# Antibody substitutions at the FliG C-terminal domain of Leptospira

A glycine interrupts the side chains along one helical face of the C-terminal domain of Leptospira FliG, leaving a patch where a binder can come close to the backbone. The starting antibody Fv covers it with heavy-chain leucines, while its light chain pairs with charged residues nearby.

Target sequence: MSQEEDEELTLKSFEELSFFDNLALHYLCNETPPQTLALAFMVGDKKVCGSMLGVLEPKRRAFVHDLMTKQQDMPIEKKHAAAQGLLIIAEGLITRKLIRKQGKFYFGTERQ

Starting Fv: VH: QITLKESGPTLVKPTQTLTLTCTVSGFLSPKRAYHWIRQPPGKALEWLGVIELPLINTYNAAFMSRLTITKDNSKNQVVLTMNNMDPVDTATYYCARSLLSLRYFDYWGQGTLVTVSS VL: DIQMTQSPSSLSASVGDRVTITCKASQDVYYKLAWYQQKPGKAPKLLIYDASSLQTGVPDRFSGSGYGTDFTFTISSLQPEDIATYFCQQRVSTPPTFGQGTKLEIK

Folding the sequences together gives this model.
Amino acid sequence: MSQEEDEELTLKSFEELSFFDNLALHYLCNETPPQTLALAFMVGDKKVCGSMLGVLEPKRRAFVHDLMTKQQDMPIEKKHAAAQGLLIIAEGLITRKLIRKQGKFYFGTERQ
Amino acid sequence: QITLKESGPTLVKPTQTLTLTCTVSGFLSPKRAYHWIRQPPGKALEWLGVIELPLINTYNAAFMSRLTITKDNSKNQVVLTMNNMDPVDTATYYCARSLLSLRYFDYWGQGTLVTVSS
Amino acid sequence: DIQMTQSPSSLSASVGDRVTITCKASQDVYYKLAWYQQKPGKAPKLLIYDASSLQTGVPDRFSGSGYGTDFTFTISSLQPEDIATYFCQQRVSTPPTFGQGTKLEIK
Repeated sequence: MSQEEDEELTLKSFEELSFFDNLALHYLCNETPPQTLALAFMVGDKKVCGSMLGVLEPKRRAFVHDLMTKQQDMPIEKKHAAAQGLLIIAEGLITRKLIRKQGKFYFGTERQ
Repeated sequence: QITLKESGPTLVKPTQTLTLTCTVSGFLSPKRAYHWIRQPPGKALEWLGVIELPLINTYNAAFMSRLTITKDNSKNQVVLTMNNMDPVDTATYYCARSLLSLRYFDYWGQGTLVTVSS
Repeated sequence: DIQMTQSPSSLSASVGDRVTITCKASQDVYYKLAWYQQKPGKAPKLLIYDASSLQTGVPDRFSGSGYGTDFTFTISSLQPEDIATYFCQQRVSTPPTFGQGTKLEIK
């Protein structure tokens, strides 16, 4: 991992995650702490959040749902920070080439 | 080039609270996570916890009852507070950086020795 | 916690030798494994991430391979400056955990 080359401007809004394929969303969910997912899903676009919940394995989905309930009273700025954190994590996956951009769409890179 | 530097070294008596400050050159990036990791003499590294984004912490369950990590963006500092210190907590303590959520530590401080003894 | 077990615990080799260190995880860690170098009195330095990706600024004589539970770290031609302890580390679960290390000495 290099110090620095974040000159690519990639994701500007949560809604851009709607252009991620299921493998890309799977990588994003796997890279994101479940506490961060739970907070982000409280303020993120509902269609995107539904898609991300849909790619989670059932046990992990249940755990995220439980965290959403337990974290419901967290301050709104923490929820927005988590949603922004999700975009930053996605940018890291693009930089590490686990997700690749083709036009406006984003595709997970198959591994081994 | 980023640098991290831990305060200390520190001598602490059993039951006392340890406070360590990590100062990061430049600014605390929102694209980065800041961790505390320790190494007891002659033993493996032990991850203690992380603060990522302004308000999201994750701690090692073995320490979470007595561990707090905070950050101050205006001072470029990450602070470890660890209560009820015991001689087994004697170690070199490192602050370290990773990409957000990614648990690979690409930059480390030089480390600071914490000795816990009567 | 996922336990990381390295072999061997120590190793002595000559300059120019090919050196191989292995790491076993107690559970599947997929590709999410790193290797670090730690010289005496110094902090660890990241060498390899995601099992086989070389960190920027790290010489290409260092390499890694593996997937799942069994991982290999290789120095293709040992140099005098490679005297260090080497650790693997998983990032699949919290806490991320480290191997006990392999101490490498030069004859």

All structures and effects described here are computed, and none has been confirmed by experiment. Antibody residues carry H: or L: for the heavy or light chain, and target residues have no prefix. Numbering is sequential along each chain. Each variant is made from, and compared with, the template: the best design so far, initially the starting Fv.

## Tryptophan in place of L:Tyr31, methionine in place of L:Gln55

Predicted affinity falls with this pair. In the template, L:Tyr31 of CDR-L1 rests against Arg111, while L:Gln55 of CDR-L2 has no lasting contact. The variant cannot be placed reliably on the target, and neither substitution can be blamed alone.

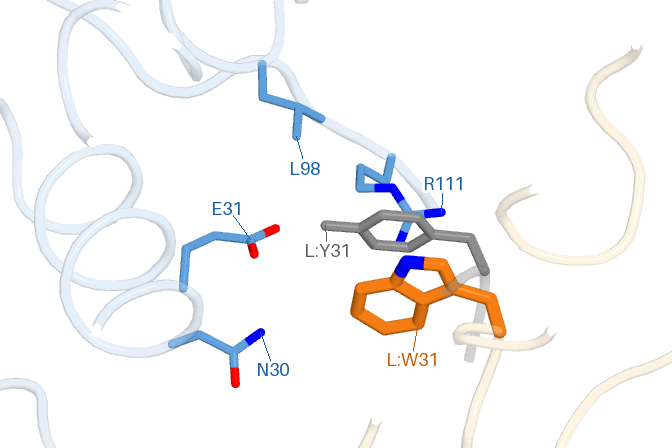
Tryptophan in place of L:Tyr31, near Asn30, Glu31, Leu98 and Arg111, with the old side chain gray, the new one orange and target residues blue. Here and below, any dashes link polar atoms that lie close in one sampled model; the description keeps to bonds found in a majority of the models.

## Tyrosine in place of H:Leu53

This variant is expected to be a weaker binder. H:Leu53 of CDR-H2 lies over Gly85, the helical glycine. A larger, rigid ring may fit poorly so close to the backbone, though the variant's pose is too uncertain to show a clash.

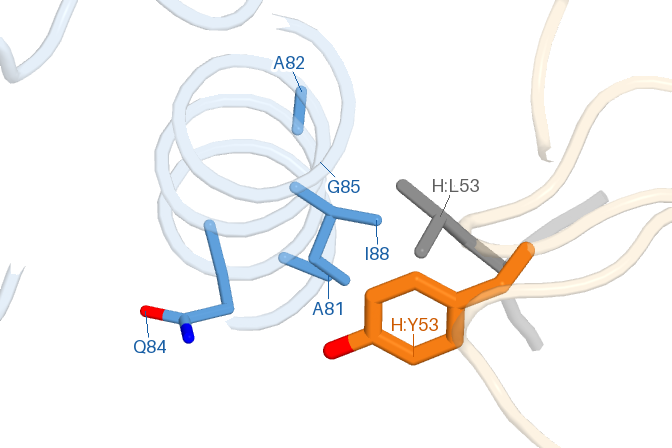
Tyrosine in place of H:Leu53, with Ala81, Ala82, Gln84, Gly85 and Ile88.

## Leucine in place of H:Tyr107

The predicted effect is neutral. Neither side chain at this CDR-H3 position holds a steady contact with the target, which probably explains the tolerance. The template keeps its tyrosine.

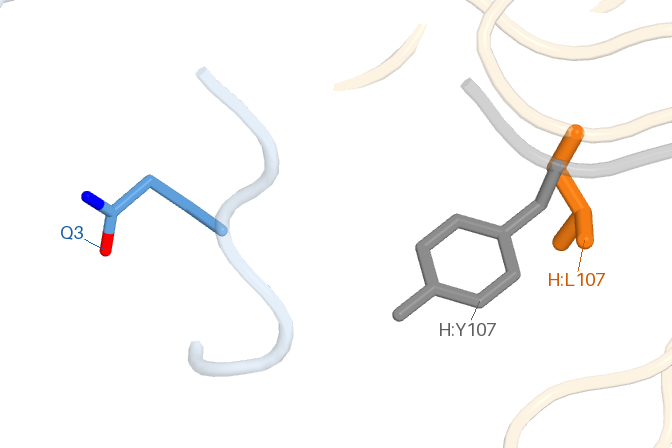
Leucine in place of H:Tyr107, shown with Gln3.

## Tyrosine in place of H:Leu55

Predicted affinity holds about level, and the substitution is not adopted. Both residues lean from CDR-H2 against Lys78, whose long hydrocarbon stem can support either an aliphatic or an aromatic partner. H:Leu53 loses its contact with Gly85 at no evident net cost.

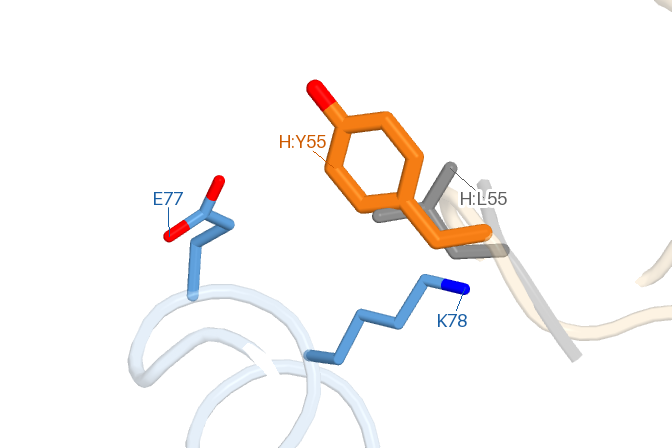
Tyrosine in place of H:Leu55, beside Glu77 and Lys78.

## Arginine in place of L:Lys32, glycine in place of L:Asp50

Together these are predicted to destabilize the complex. In the template, L:Lys32 of CDR-L1 only grazes Asn30 and Glu31, whereas L:Asp50 of CDR-L2 forms a salt bridge with Arg96. Losing that carboxylate is a plausible cause, but the substitutions are not separated and the variant has no dependable pose.

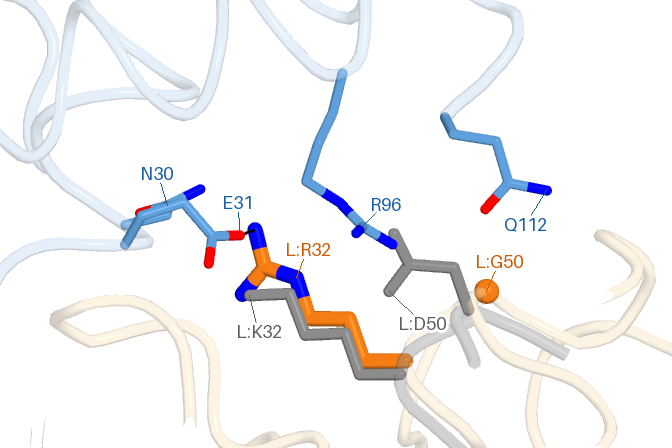
Arginine in place of L:Lys32 and glycine in place of L:Asp50, with Asn30, Glu31, Arg96 and Gln112.

## Valine in place of H:Leu99

The predicted effect is negative. Contacts do not explain it: this CDR-H3 leucine has no steady target partner, and the variant's placement is uncertain. The shorter, β-branched valine may support the loop less well.

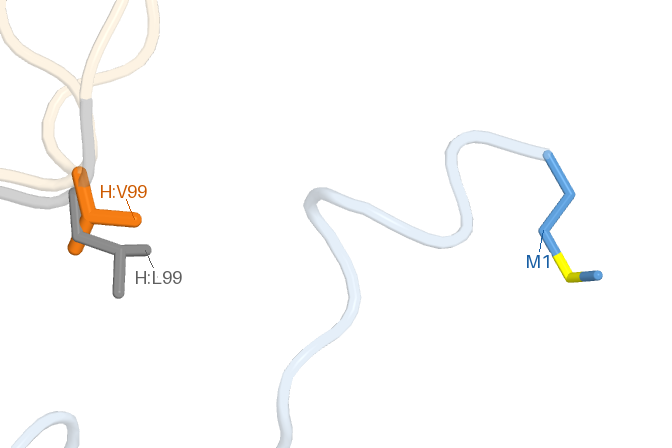
Valine in place of H:Leu99, shown with Met1.

## Leucine in place of H:Pro54

Predicted affinity rises, and this variant becomes the template. Proline at this CDR-H2 position touches only Ala81, while leucine extends along the helix to Gln84 and Gly85 as well. Its reach probably suits the shallow surface left by alanine and glycine.

The pose also shifts, so the benefit may not be wholly local. H:Arg32 gains a hydrogen bond to the Gln3 backbone, and L:Asp50 a backbone hydrogen bond with Arg111. Meanwhile H:Leu53 leaves Gly85, and H:Ser101 leaves Pro33.

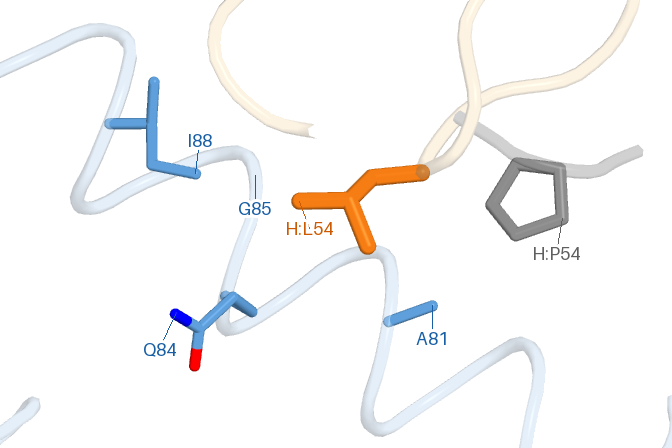
Leucine in place of H:Pro54, with Ala81, Gln84, Gly85 and Ile88, and the old binder superposed on the new pose.

## Aspartate in place of L:Val92

Predicted affinity is essentially unchanged. Valine in CDR-L3 makes no persistent target contact, and aspartate merely brushes Asn30, apparently too peripheral to matter. Valine stays.

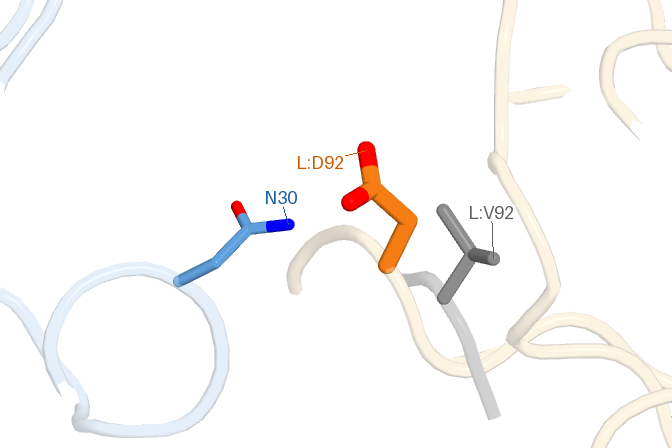
Aspartate in place of L:Val92, near Asn30.

## Arginine in place of H:Lys31, glutamine in place of H:Ser98

Predicted affinity falls sharply. In the current template, H:Lys31 of CDR-H1 lies against Asp6, Leu9 and Ile88 and hydrogen-bonds to the Glu7 backbone. H:Ser98 of CDR-H3 has no stable target contact. Arginine keeps the charge but may fit badly, or glutamine may crowd its loop. The variant yields no trustworthy pose to help distinguish these possibilities.

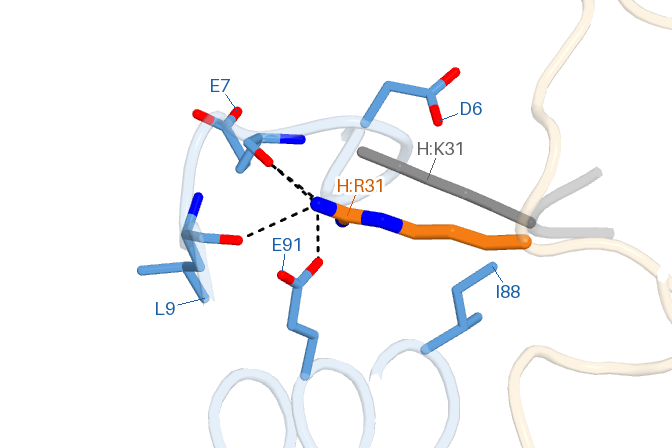
Arginine in place of H:Lys31, among Asp6, Glu7, Leu9, Ile88 and Glu91.

## Aspartate in place of H:Lys31

This single substitution is predicted to destabilize the complex greatly, and it leaves the binding geometry unresolved. Aspartate lacks lysine's long stem and hydrogen-bond-donating tip, and it brings negative charge toward Asp6 and Glu7. The position probably depends on shape as well as charge.

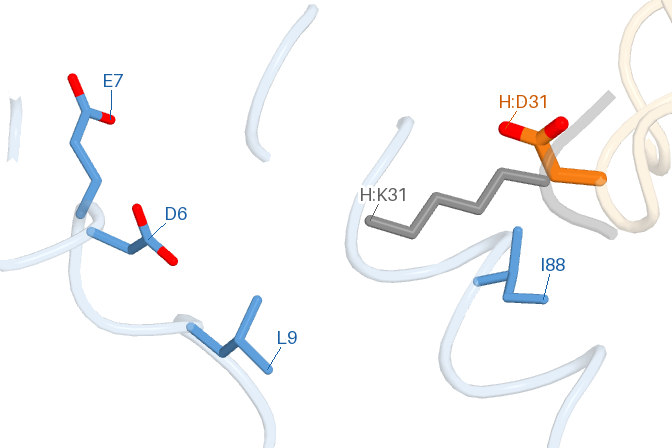
Aspartate in place of H:Lys31, with Asp6, Glu7, Leu9 and Ile88.

## Tryptophan in place of H:Leu99

This variant is expected to be a much stronger binder and takes over as the template. Leucine, which by now touches Met1 and Gln3, gives way to a residue that keeps Gln3, spreads over Ile88, Glu91 and Gly92, and hydrogen-bonds to the Ile88 backbone.

Gly92 probably leaves room for the flat indole to lie against the helix, with its ring NH available to a backbone carbonyl. A preference for a large side chain would also fit the earlier loss with valine.

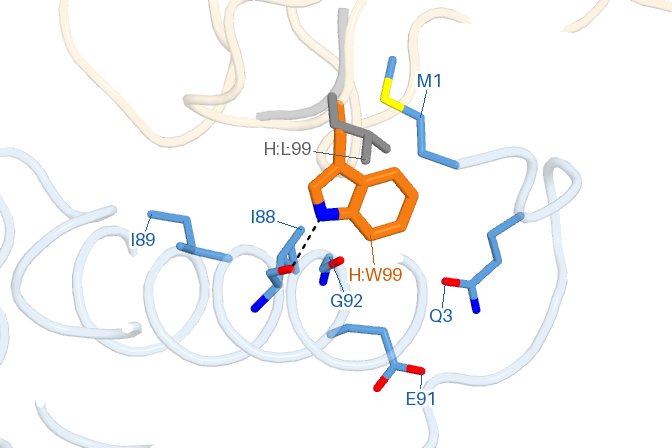
Tryptophan in place of H:Leu99, with Met1, Gln3, Ile88, Ile89, Glu91 and Gly92.

## Arginine in place of L:Tyr31

Here the predicted effect is negative. Tyrosine rests on Leu98 and Arg111. Arginine finds a hydrogen bond to the Gln112 backbone but sets its positive charge beside Arg111. Hydrogen bonds between L:Lys32 and Asn30 and between L:Asp50 and Arg111 also disappear. Repulsion and lost contacts probably outweigh the new bond, and tyrosine is retained.

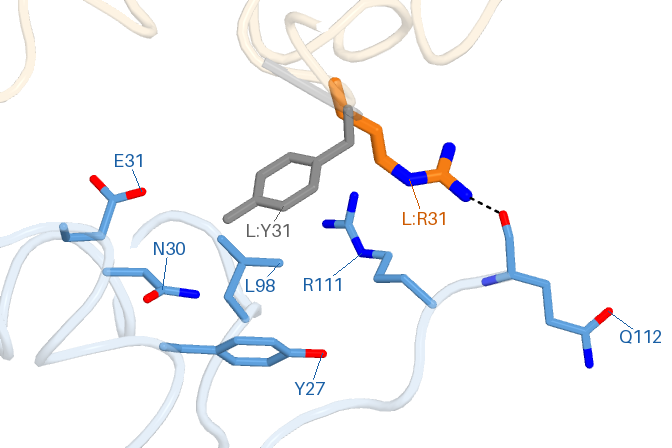
Arginine in place of L:Tyr31, with Tyr27, Asn30, Glu31, Leu98, Arg111 and Gln112.

## Aspartate in place of H:Ile56, alanine in place of H:Ser101

The pair is predicted to stabilize the complex, and both substitutions enter the template. H:Ile56 of CDR-H2 no longer has a steady partner, whereas aspartate forms a salt bridge with Lys78. In CDR-H3, alanine gives up serine's hydrogen bond to the Glu31 backbone but stays against Ile89.

Elsewhere, H:Lys31 trades its Glu7 and Leu9 contacts for a salt bridge with Glu91, and L:Tyr31 meets Tyr27. The new charge pairs may account for the gain, but neither substitution is tested alone.

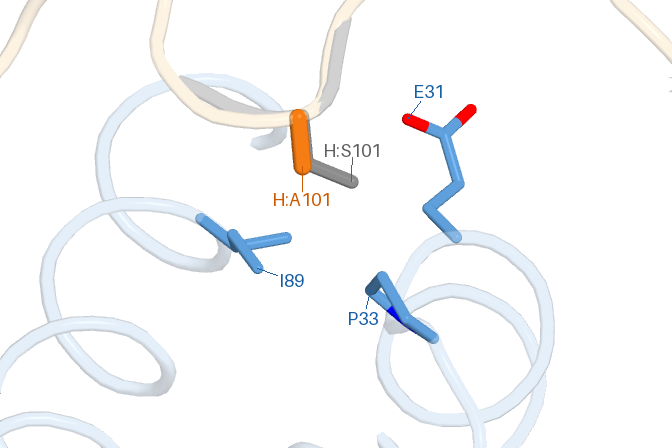
Alanine in place of H:Ser101, beside Glu31, Pro33 and Ile89.

## Arginine in place of H:Ala101, glutamine in place of H:Tyr107

A much weaker binder is expected from these CDR-H3 substitutions. Arginine touches Pro33 as well as Ile89, while glutamine loses tyrosine's faint contact with Gln3. The pose moves, bringing H:Leu100 onto Ile89 and H:Leu102 onto Glu31 and Gly92. However, H:Leu54 parts from Ala81, the H:Asp56 salt bridge to Lys78 breaks, and L:Tyr31 loses a hydrogen bond to Glu31.

The bulky arginine may push the Fv out of register. Earlier tolerance of leucine in place of H:Tyr107 supports this reading without excluding a role for glutamine.

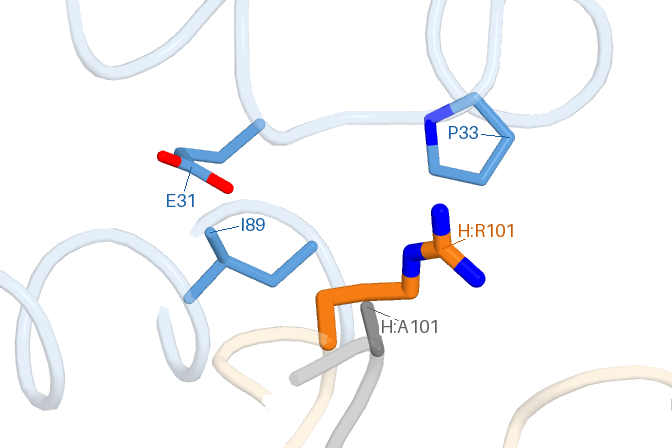
Arginine in place of H:Ala101, beside Glu31, Pro33 and Ile89.

## Valine in place of H:Leu55, histidine in place of L:Tyr49

With these two, predicted affinity falls. H:Leu55 now sits against Thr36, which valine scarcely reaches. The framework residue L:Tyr49 spans Met1 and Arg96, but histidine keeps only Arg96. Either smaller side chain could be responsible, and a new contact between H:Tyr104 and Arg96 apparently does not compensate.

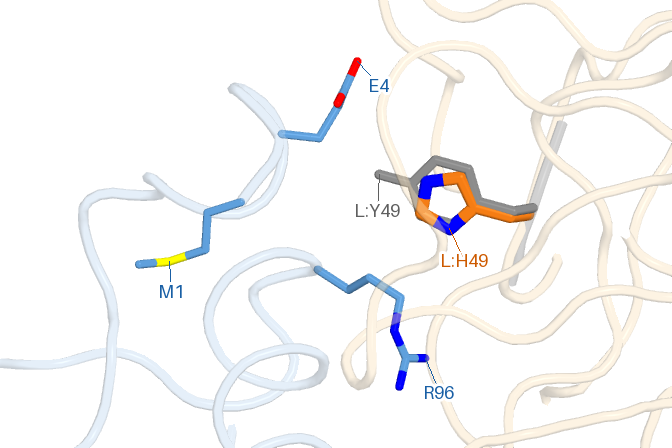
Histidine in place of L:Tyr49, with Met1, Glu4 and Arg96.

## Lysine in place of H:Arg32

The predicted effect is negligible, and the template stands. Arginine in CDR-H1 forms a salt bridge with Glu5, while lysine pairs with Glu4. H:Phe27 also gains contact with Glu7, and H:Lys31 hydrogen-bonds to the backbones of Asp6 and Glu8. This acidic stretch seems to offer either cation a comparable partner.

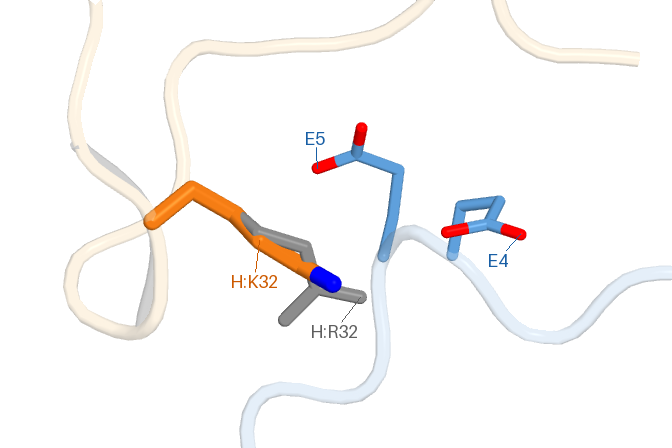
Lysine in place of H:Arg32, near Glu4 and Glu5.

## The final template and what the target favors

The best design carries leucine in place of H:Pro54, aspartate in place of H:Ile56, tryptophan in place of H:Leu99 and alanine in place of H:Ser101. Its interface is modelled with confidence, and its predicted affinity is far above that of the starting Fv.

Final Fv: VH: QITLKESGPTLVKPTQTLTLTCTVSGFLSPKRAYHWIRQPPGKALEWLGVIELLLDNTYNAAFMSRLTITKDNSKNQVVLTMNNMDPVDTATYYCARSWLALRYFDYWGQGTLVTVSS VL: DIQMTQSPSSLSASVGDRVTITCKASQDVYYKLAWYQQKPGKAPKLLIYDASSLQTGVPDRFSGSGYGTDFTFTISSLQPEDIATYFCQQRVSTPPTFGQGTKLEIK

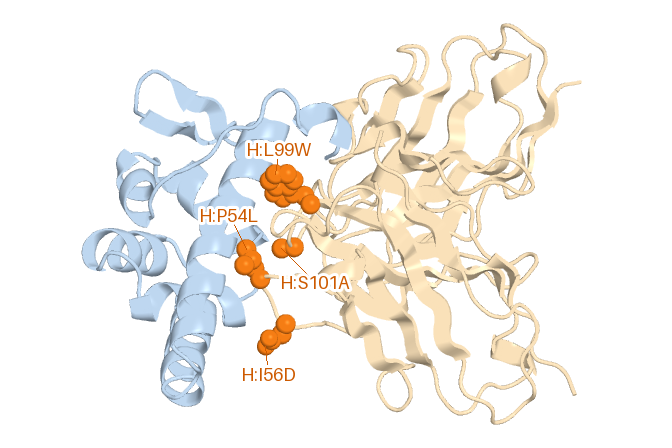
The final complex, with the target pale blue, the binder pale orange and side chains that differ from the start as orange spheres.

The predictions favor broad nonpolar coverage of the helical face from Ala81 to Gly92. Tryptophan at H:99 and leucine at H:54 have the clearest support, each from a single substitution. H:Leu100 covers Gly85 and Ile88, and a small residue at H:101 appears to suit Ile89.

Around this core, the modelled interface pairs opposite charges: H:Lys31 with Glu91, H:Arg32 and H:Arg97 with Glu5, H:Asp56 with Lys78, L:Asp50 with Arg96, and L:Arg91 with Glu31. Lysine serves about as well as arginine at H:32. Tyrosines at L:31 and L:49 provide flat, uncharged surfaces for Arg111 and Arg96.

The predictions disfavor aspartate at H:31, arginine at L:31, tyrosine at H:53 and valine at H:99. Less directly, because the evidence comes from paired substitutions, they argue against bulk at H:101, removal of the L:Asp50 carboxylate, and smaller side chains at H:55 and L:49.